The target is a bacterial BolA family transcriptional regulator.

Target sequence: MTMAATIEDKLTAALSPERLEVEDQSHQHAGHAGAREGGESHFAVIIVADIFQGMSRLARQRLVNETLQVELAGAIHALSIRAITPDEVR

Starting minibinder sequence: GPEPPLTEEELRFYARLIELIRRKMRAEGPRPTREEAAEYIRKMAELYFAEEDDKRAFARAYIRLAEEQ

In silico complex, binder last:
């Protein structure tokens, strides 16, 4: 299972998003600090979920980071997150 | 507008993230100088946060936590 699929599975199970986009951006950061080799190290996530209603942007980012804490401690070097409510998409 | 004070919960989150970034930095090579570590942490914040307000809040937390050391 790819790291992107792992991220999708965990975020879907924990946060029940209406929309989830996960992009592997490792190629854009090759040679950058911490971007080492084999890919699957840098990800961008756009996640739209009702659970974020009433949460600050930081609280939302904390929730996503906690859901993926094992992955962030390990293989993922950087995780850029846009965590949005359905109302905010408009 | 003026930036709100950092809450205890925000400081705890930022402290955990800073420690994560420091572990990743240590895994990459020789121990950096204080200045090199600060620049590395700033660059990692650019990768973790999309919004400028969040980057600034993270930077304030980093400085505050460093001053408490």
């Amino acid at each position: 299972m790819t790291m992107a699929a792992t991220i999708e599975d965990k975020l879907t199970a924990a946060l029940s998003p209406e929309r989830l986009e996960v992009e592997d951006q490792s190629h854009q950061h090759a040679g950058h600090a911490g971007a080492r080799e084999g890919g699957e190290s840098h990800f961008a996530v756009i996640i739209v979920a009702d659970i974020f209603q009433g949460m600050s942007r930081l609280a939302r980012q904390r929730l996503v980071n906690e859901t993926l804490q094992v992955e962030l401690a390990g293989a993922i070097h950087a995780l850029s997150i846009r965590a949005i409510t359905p109302d905010e998409v408009r | 507008g003026p930036e709100p004070p950092l809450t205890e919960e925000e400081l705890r989150f930022y402290a955990r993230l800073i420690e994560l970034i420091r572990r990743k930095m240590r895994a990459e090579g020789p121990r950096p100088t204080r200045e090199e570590a600060a620049e590395y942490i700033r660059k990692m914040a650019e990768l973790y946060f999309a919004e400028e307000d969040d980057k600034r809040a993270f930077a304030r937390a980093y400085i505050r936590l460093a001053e408490e050391q």

All structures and effects on binding described here are computed by a model, not measured.

## Trial 1

What happens when the binder changes from Y to W at position 48 and from A to V at position 50?

Predicted affinity rises, and this becomes the working design. W48 keeps its backbone hydrogen bond to target Q61, but trades tyrosine's hydrogen bond to the target's H77 backbone for packing against L72, A78 and L79. V50 only grazes target S80, I81 and R82, while binder L47 gains contact with target H29. The larger ring plausibly suits the nonpolar patch, though neither mutation is tested alone.

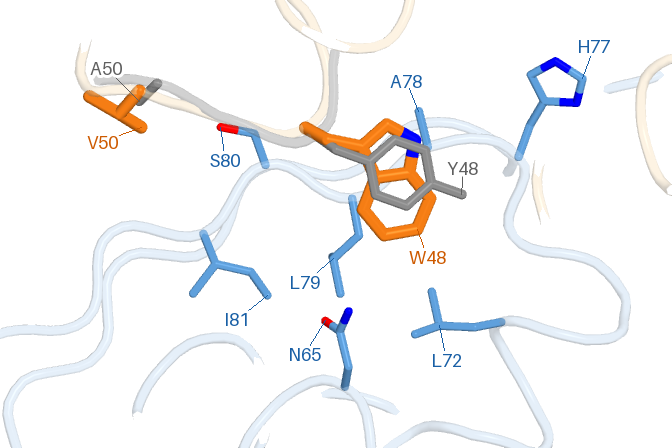
Y to W at position 48 and A to V at position 50, with old side chains gray, new ones orange, and target residues, including L72, A78 and L79, blue. In every panel, a dashed line is a polar contact in that particular model; the discussion ignores those that don't recur across predictions.

## Trial 2

How does the design fare with D to E at position 53 and D to K at position 54?

Predicted affinity stays about level, and neither mutation is kept. The binder adopts a different pose, in which K54 forms a salt bridge with target E66 in place of D54's bridge to target R57. Position 53 loses its faint contact with that arginine. The new charge pair may offset the lost one.

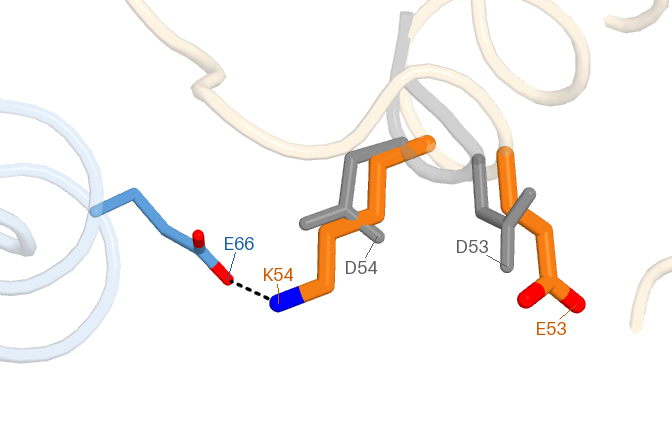
D to K at position 54 and D to E at position 53 with target E66, the old binder overlaid on the new pose.

## Trial 3

What comes of Y to L at position 40 with E to K at position 51?

The variant is far less likely to bind, by the model, and is dropped. In the working design, Y40 hydrogen-bonds to target H77 and E51 lies against target R57. The variant cannot be placed reliably, so the causes are inferred: leucine lacks the hydroxyl, and lysine may be repelled by the arginine.

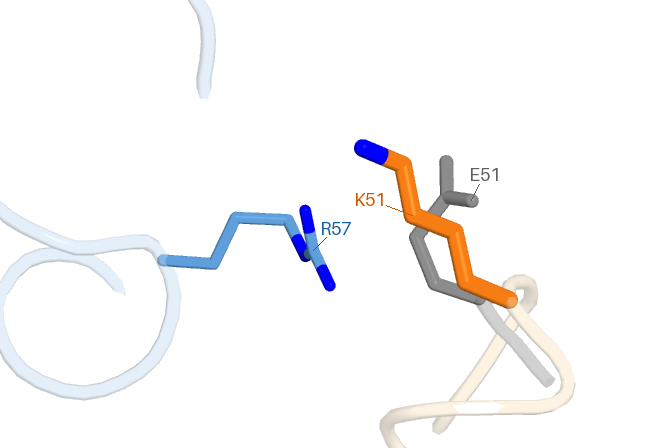
E to K at position 51 near target R57, with the variant overlaid on the earlier pose.

## Trial 4

Does Y to F at position 14 make a difference?

Predicted affinity hardly moves, so Y14 stays. Either ring rests against target L58, suggesting that the hydroxyl adds little to this nonpolar contact. Nearby, binder D54 gains contact with that leucine as binder F13 loses it.

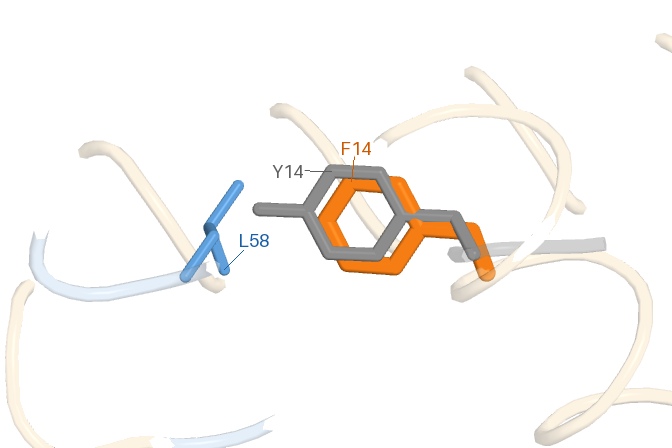
Y to F at position 14 beside target L58.

## Trial 5

What about L to Q at position 47 and W to F at position 48?

The pair is expected neither to help nor to hurt, and is not kept. Q47 still touches target A78, loses H29, and hydrogen-bonds to H42 where leucine packed against it. F48 retains tryptophan's contacts, so a smaller aromatic ring appears adequate. Binder R16 also gains a salt bridge with target E66, which could mask a small loss.

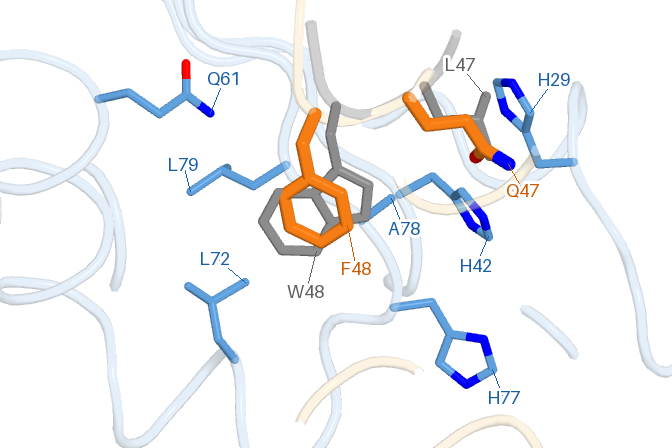
L to Q at position 47 and W to F at position 48, with target H29, H42, L72, A78 and L79.

## Trial 6

What follows from K to V at position 24 and W to Q at position 48?

Predicted affinity falls steeply, and the working design stands. Binder K24 normally hydrogen-bonds to the target backbone at L72, G74 and I76 and leans on H77. Valine's short, nonpolar side chain cannot make those bonds, and glutamine lacks the ring that covers target L72, A78 and L79. Either loss could explain why the model finds no dependable binding position.

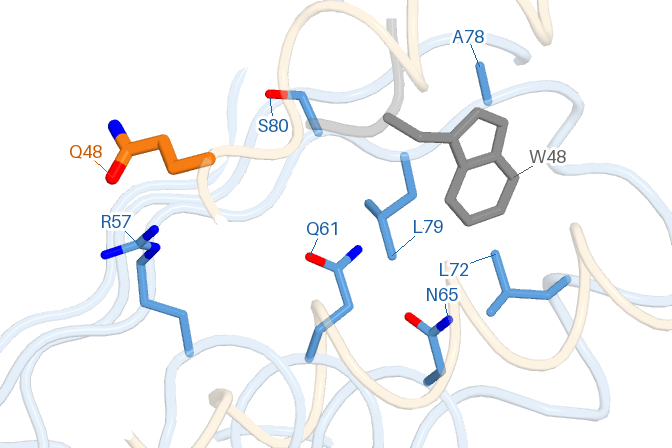
W to Q at position 48 near target L72, A78 and L79, with the variant overlaid on the earlier pose.

## Trial 7

How do E to K at position 10 and E to D at position 51 affect the design?

They are expected to hurt greatly and are discarded. Binder E10 had rested on target L58, and binder E51 on target R57; the variant's placement is uncertain. Lysine may be unwelcome near the target's R57 and R62, or aspartate may be too short to replace glutamate.

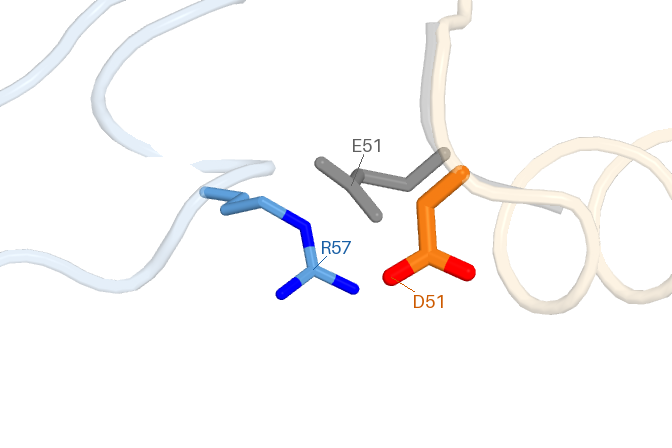
E to D at position 51 near target R57, with the variant overlaid on the earlier pose.

## Trial 8

What does P to F at position 30 do?

It makes the design more likely to bind, by the model, and joins the working design. Neither residue at this loop position touches the target consistently, so contacts do not explain the gain. Removing proline's backbone constraint might let the loop settle differently.

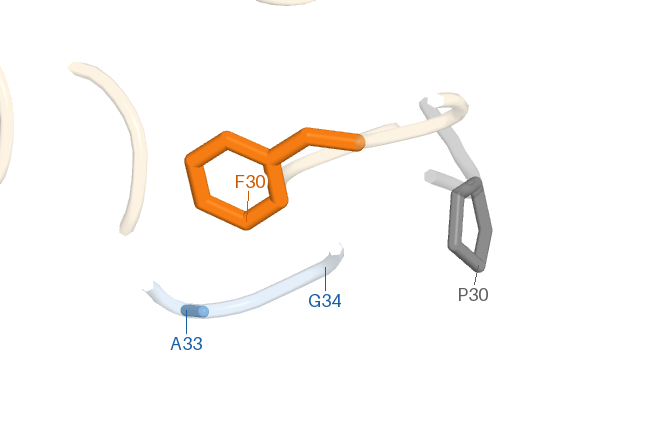
P to F at position 30 with target A33 and G34, the old binder overlaid on the new pose.

## Trial 9

What about F to W at position 30?

Predicted affinity is essentially unchanged, so F30 remains. The larger tryptophan reaches target A33, which phenylalanine does not steadily touch. An added contact with so small a side chain seems to bring little.

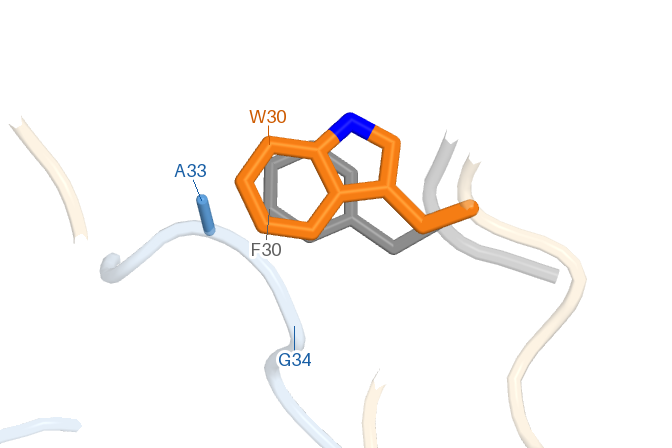
F to W at position 30 near target A33 and G34.

## Trial 10

What happens with E to Q at position 10 and E to A at position 28?

Predicted affinity falls sharply, and the pair is rejected. Beforehand, binder E10 sits against target L58 and binder E28 only brushes target G34 and H77; afterwards, no trustworthy pose emerges. Each mutation removes a negative charge, but those modest contacts do not account for so large a drop.

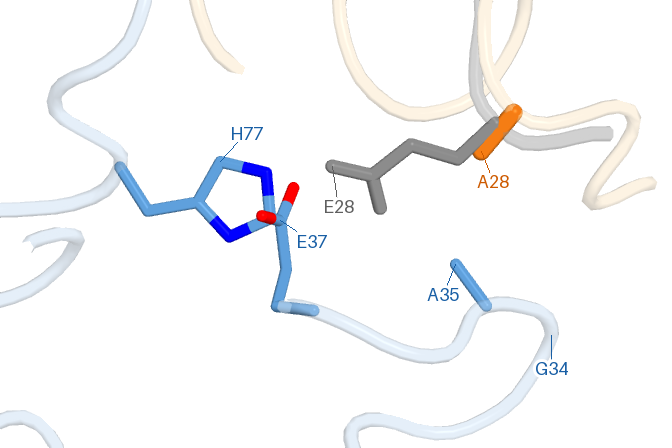
E to A at position 28 near target G34 and H77, with the variant overlaid on the earlier pose.

## Trial 11

How does the design respond to F to Y at position 13 and L to H at position 47?

It becomes much less likely to bind, by the model, so both mutations are dropped. Binder F13 nestles among target L58, Q61, R62 and N65. Binder L47 contacts target H29 and A78 and shares a backbone hydrogen bond with S80. The variant has no reliable placement, perhaps because a hydroxyl or an imidazole ring fits poorly in these packed sites.

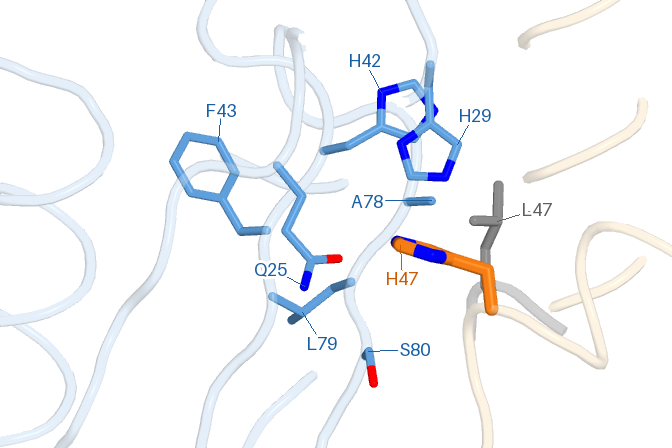
L to H at position 47 among target H29, H42, A78 and S80.

## Trial 12

Do L to I at position 20 and W to F at position 48 change anything?

The variant is about as likely to bind, by the model, and is not adopted. I20, branched closer to the backbone, only skims target L72, where leucine packed. F48 lies against target H77, A78 and L79, without the L72 contact or the backbone bond to Q61. An aromatic ring again seems sufficient here.

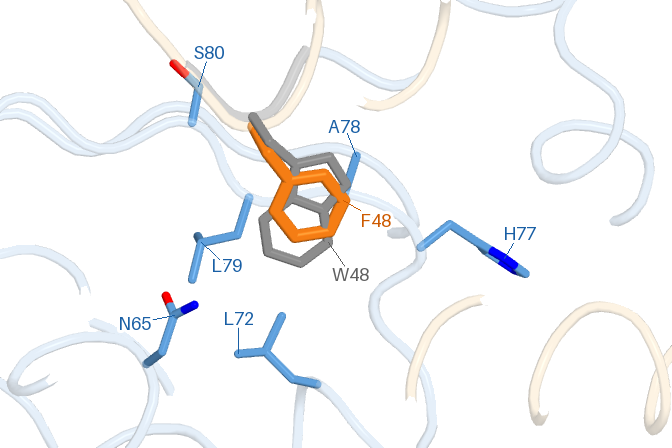
W to F at position 48 beside target L72, H77, A78 and L79.

## Trial 13

What comes of E to Q at position 10 with D to E at position 53?

The pair is expected to help, and both enter the working design. Q10 preserves the contact with target L58. E53 forms a salt bridge with target R57, which the shorter aspartate scarcely reached. That extra reach is a plausible cause, although the mutations are not separated here.

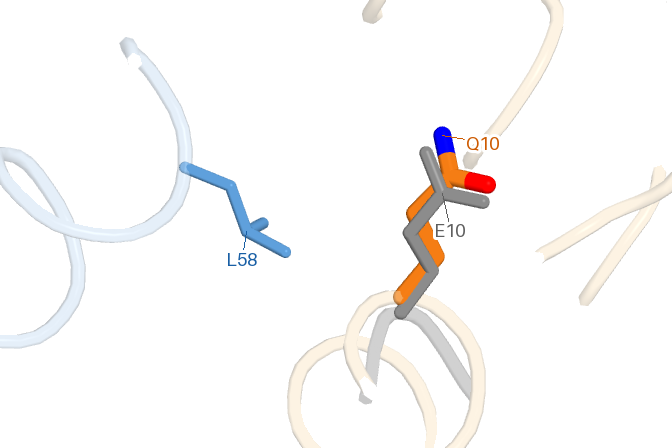
E to Q at position 10 beside target L58.

## Trial 14

What does E to A at position 28 do on its own?

Predicted affinity falls a long way, and E28 is retained. In the current working design, this glutamate hydrogen-bonds to target H77 and the backbone of G34. Alanine's side chain can do neither, and the model cannot settle on a pose. This mutation may therefore also explain the drop in trial 10.

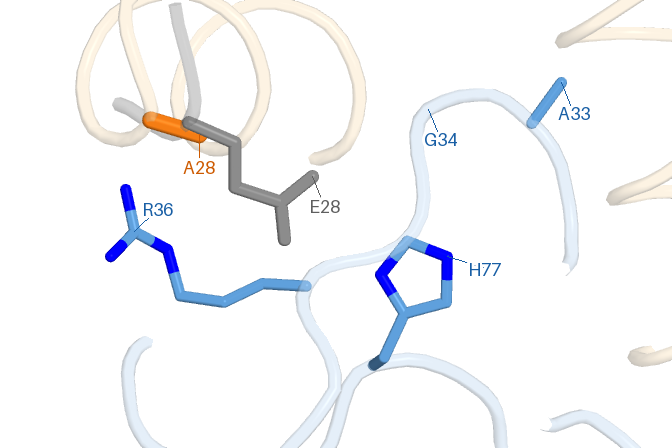
E to A at position 28 with target A33, G34, R36 and H77.

## Trial 15

What about E to L at position 28 and M to F at position 44?

They are expected to hurt badly, and neither is kept. L28 loses the hydrogen bonds to target G34 and H77 and merely grazes target E40. F44 makes only slight contact with target H77, where flexible methionine had packed. The lost polar group, the rigid ring or both may be responsible.

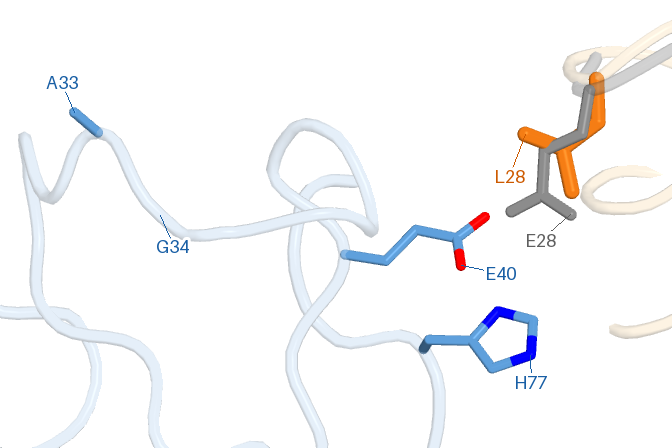
E to L at position 28 with target G34, E40 and H77.

## Trial 16

What follows from Y to N at position 40 and F to H at position 49?

Binding becomes far less likely, by the model, and the working design is unchanged. Binder Y40 had hydrogen-bonded to target H77, and binder F49 had rested on target Q61. With no reliable pose for the variant, the explanation is tentative: asparagine may be too short, and histidine may pack less well than phenylalanine.

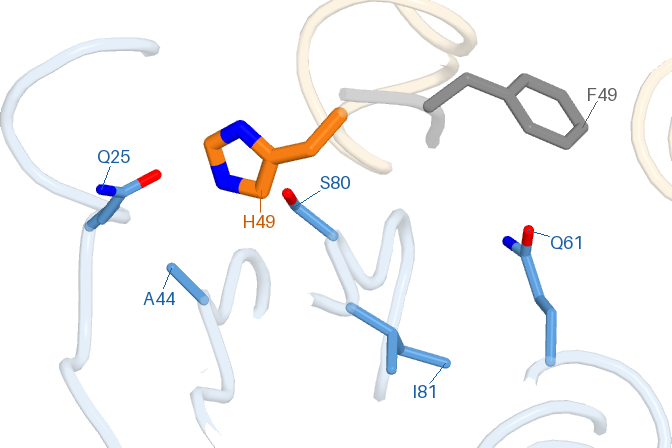
F to H at position 49 near target Q61, S80 and I81, with the variant overlaid on the earlier pose.

## Trial 17

How do R to A at position 22 and A to V at position 59 affect the design?

Predicted affinity rises, and both are carried forward. Neither position has a lasting target contact before or after, and binder K24 stops packing against target H77, so the contacts offer no explanation. The mutations lie in the first and third helices and may act through the binder's own fold.

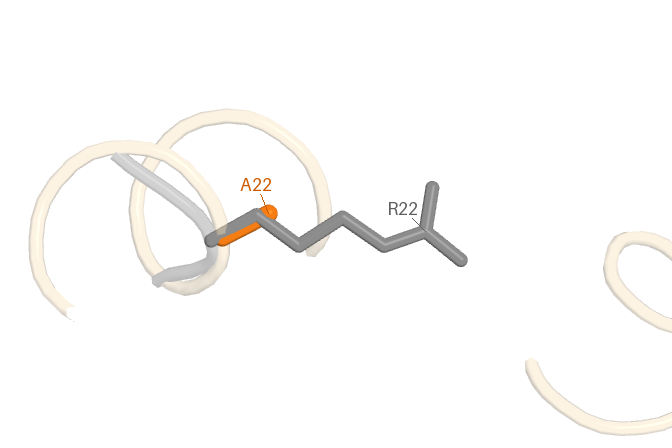
R to A at position 22, with no target residue near enough to be drawn.

## Trial 18

What happens with E to T at position 28?

Predicted affinity holds about steady, and E28 stays. In this working design the glutamate only lightly touches target G34 and H77, and threonine makes no consistent contact. Threonine's polarity may make it more acceptable than alanine or leucine, or the position may matter less after trial 17.

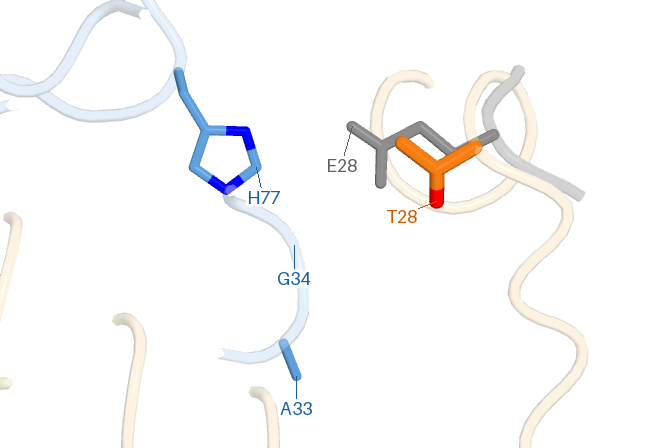
E to T at position 28 near target A33, G34 and H77.

## Trial 19

What does W to S at position 48 do?

It is expected to hurt, so W48 remains. Serine keeps the backbone hydrogen bond to target Q61 but loses the packing on L72, A78 and L79, suggesting that the ring itself matters. Elsewhere, binder L20 and M44 pick up target A73 and A78 respectively, while binder Q10 loses target L58 and binder Y40 loses its bond to target H77.

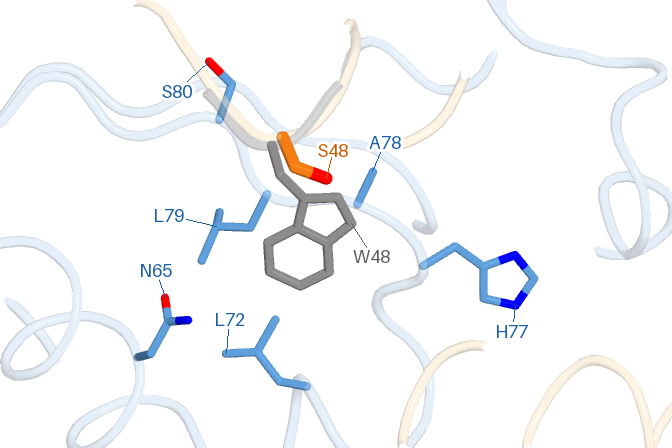
W to S at position 48 beside target L72, H77, A78 and L79.

## What the predictions favor

The best design comes from trial 17 and is far more likely to bind than the starting one, by the model. It carries the new residues Q10, A22, F30, W48, V50, E53 and V59, and its interface is predicted with confidence.

Final sequence: GPEPPLTEEQLRFYARLIELIARKMRAEGFRPTREEAAEYIRKMAELWFVEEEDKRAFVRAYIRLAEEQ

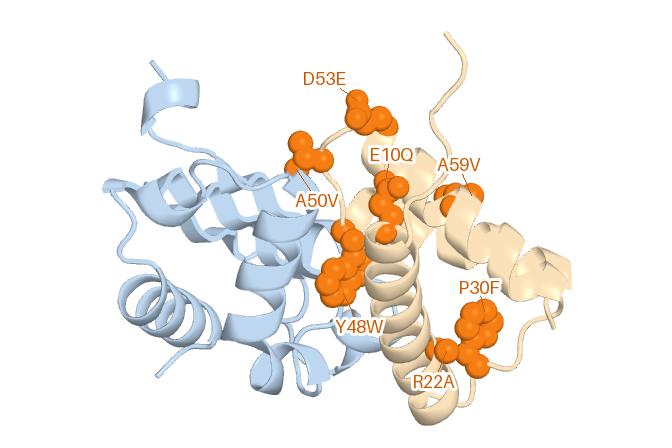
The final complex, with the target pale blue, the binder pale orange and the side chains that differ from the start as orange spheres.

The predictions favor an aromatic residue at binder position 48, covering target L72, A78 and L79. Tryptophan serves, and phenylalanine appears comparable in paired mutations. Around it, binder L20, M44, L47 and F49 supply packing, while binder K24 hydrogen-bonds to the target backbone and binder Y40 to target H77. Binder F13 and an aromatic residue at position 14 cover target L58. Acidic residues at binder positions 51, 53 and 54 suit target R57 and R82. Binder F30 and the A22 and V59 pair are also favored, despite having no steady target contact.

The clearest things to avoid are serine at position 48 and alanine at position 28, where polar glutamate or threonine is tolerated. Paired mutations, which cannot assign blame, also argue against replacing binder K24, Y40 or E51, and against tyrosine at 13, phenylalanine at 44 or histidine at 47 or 49.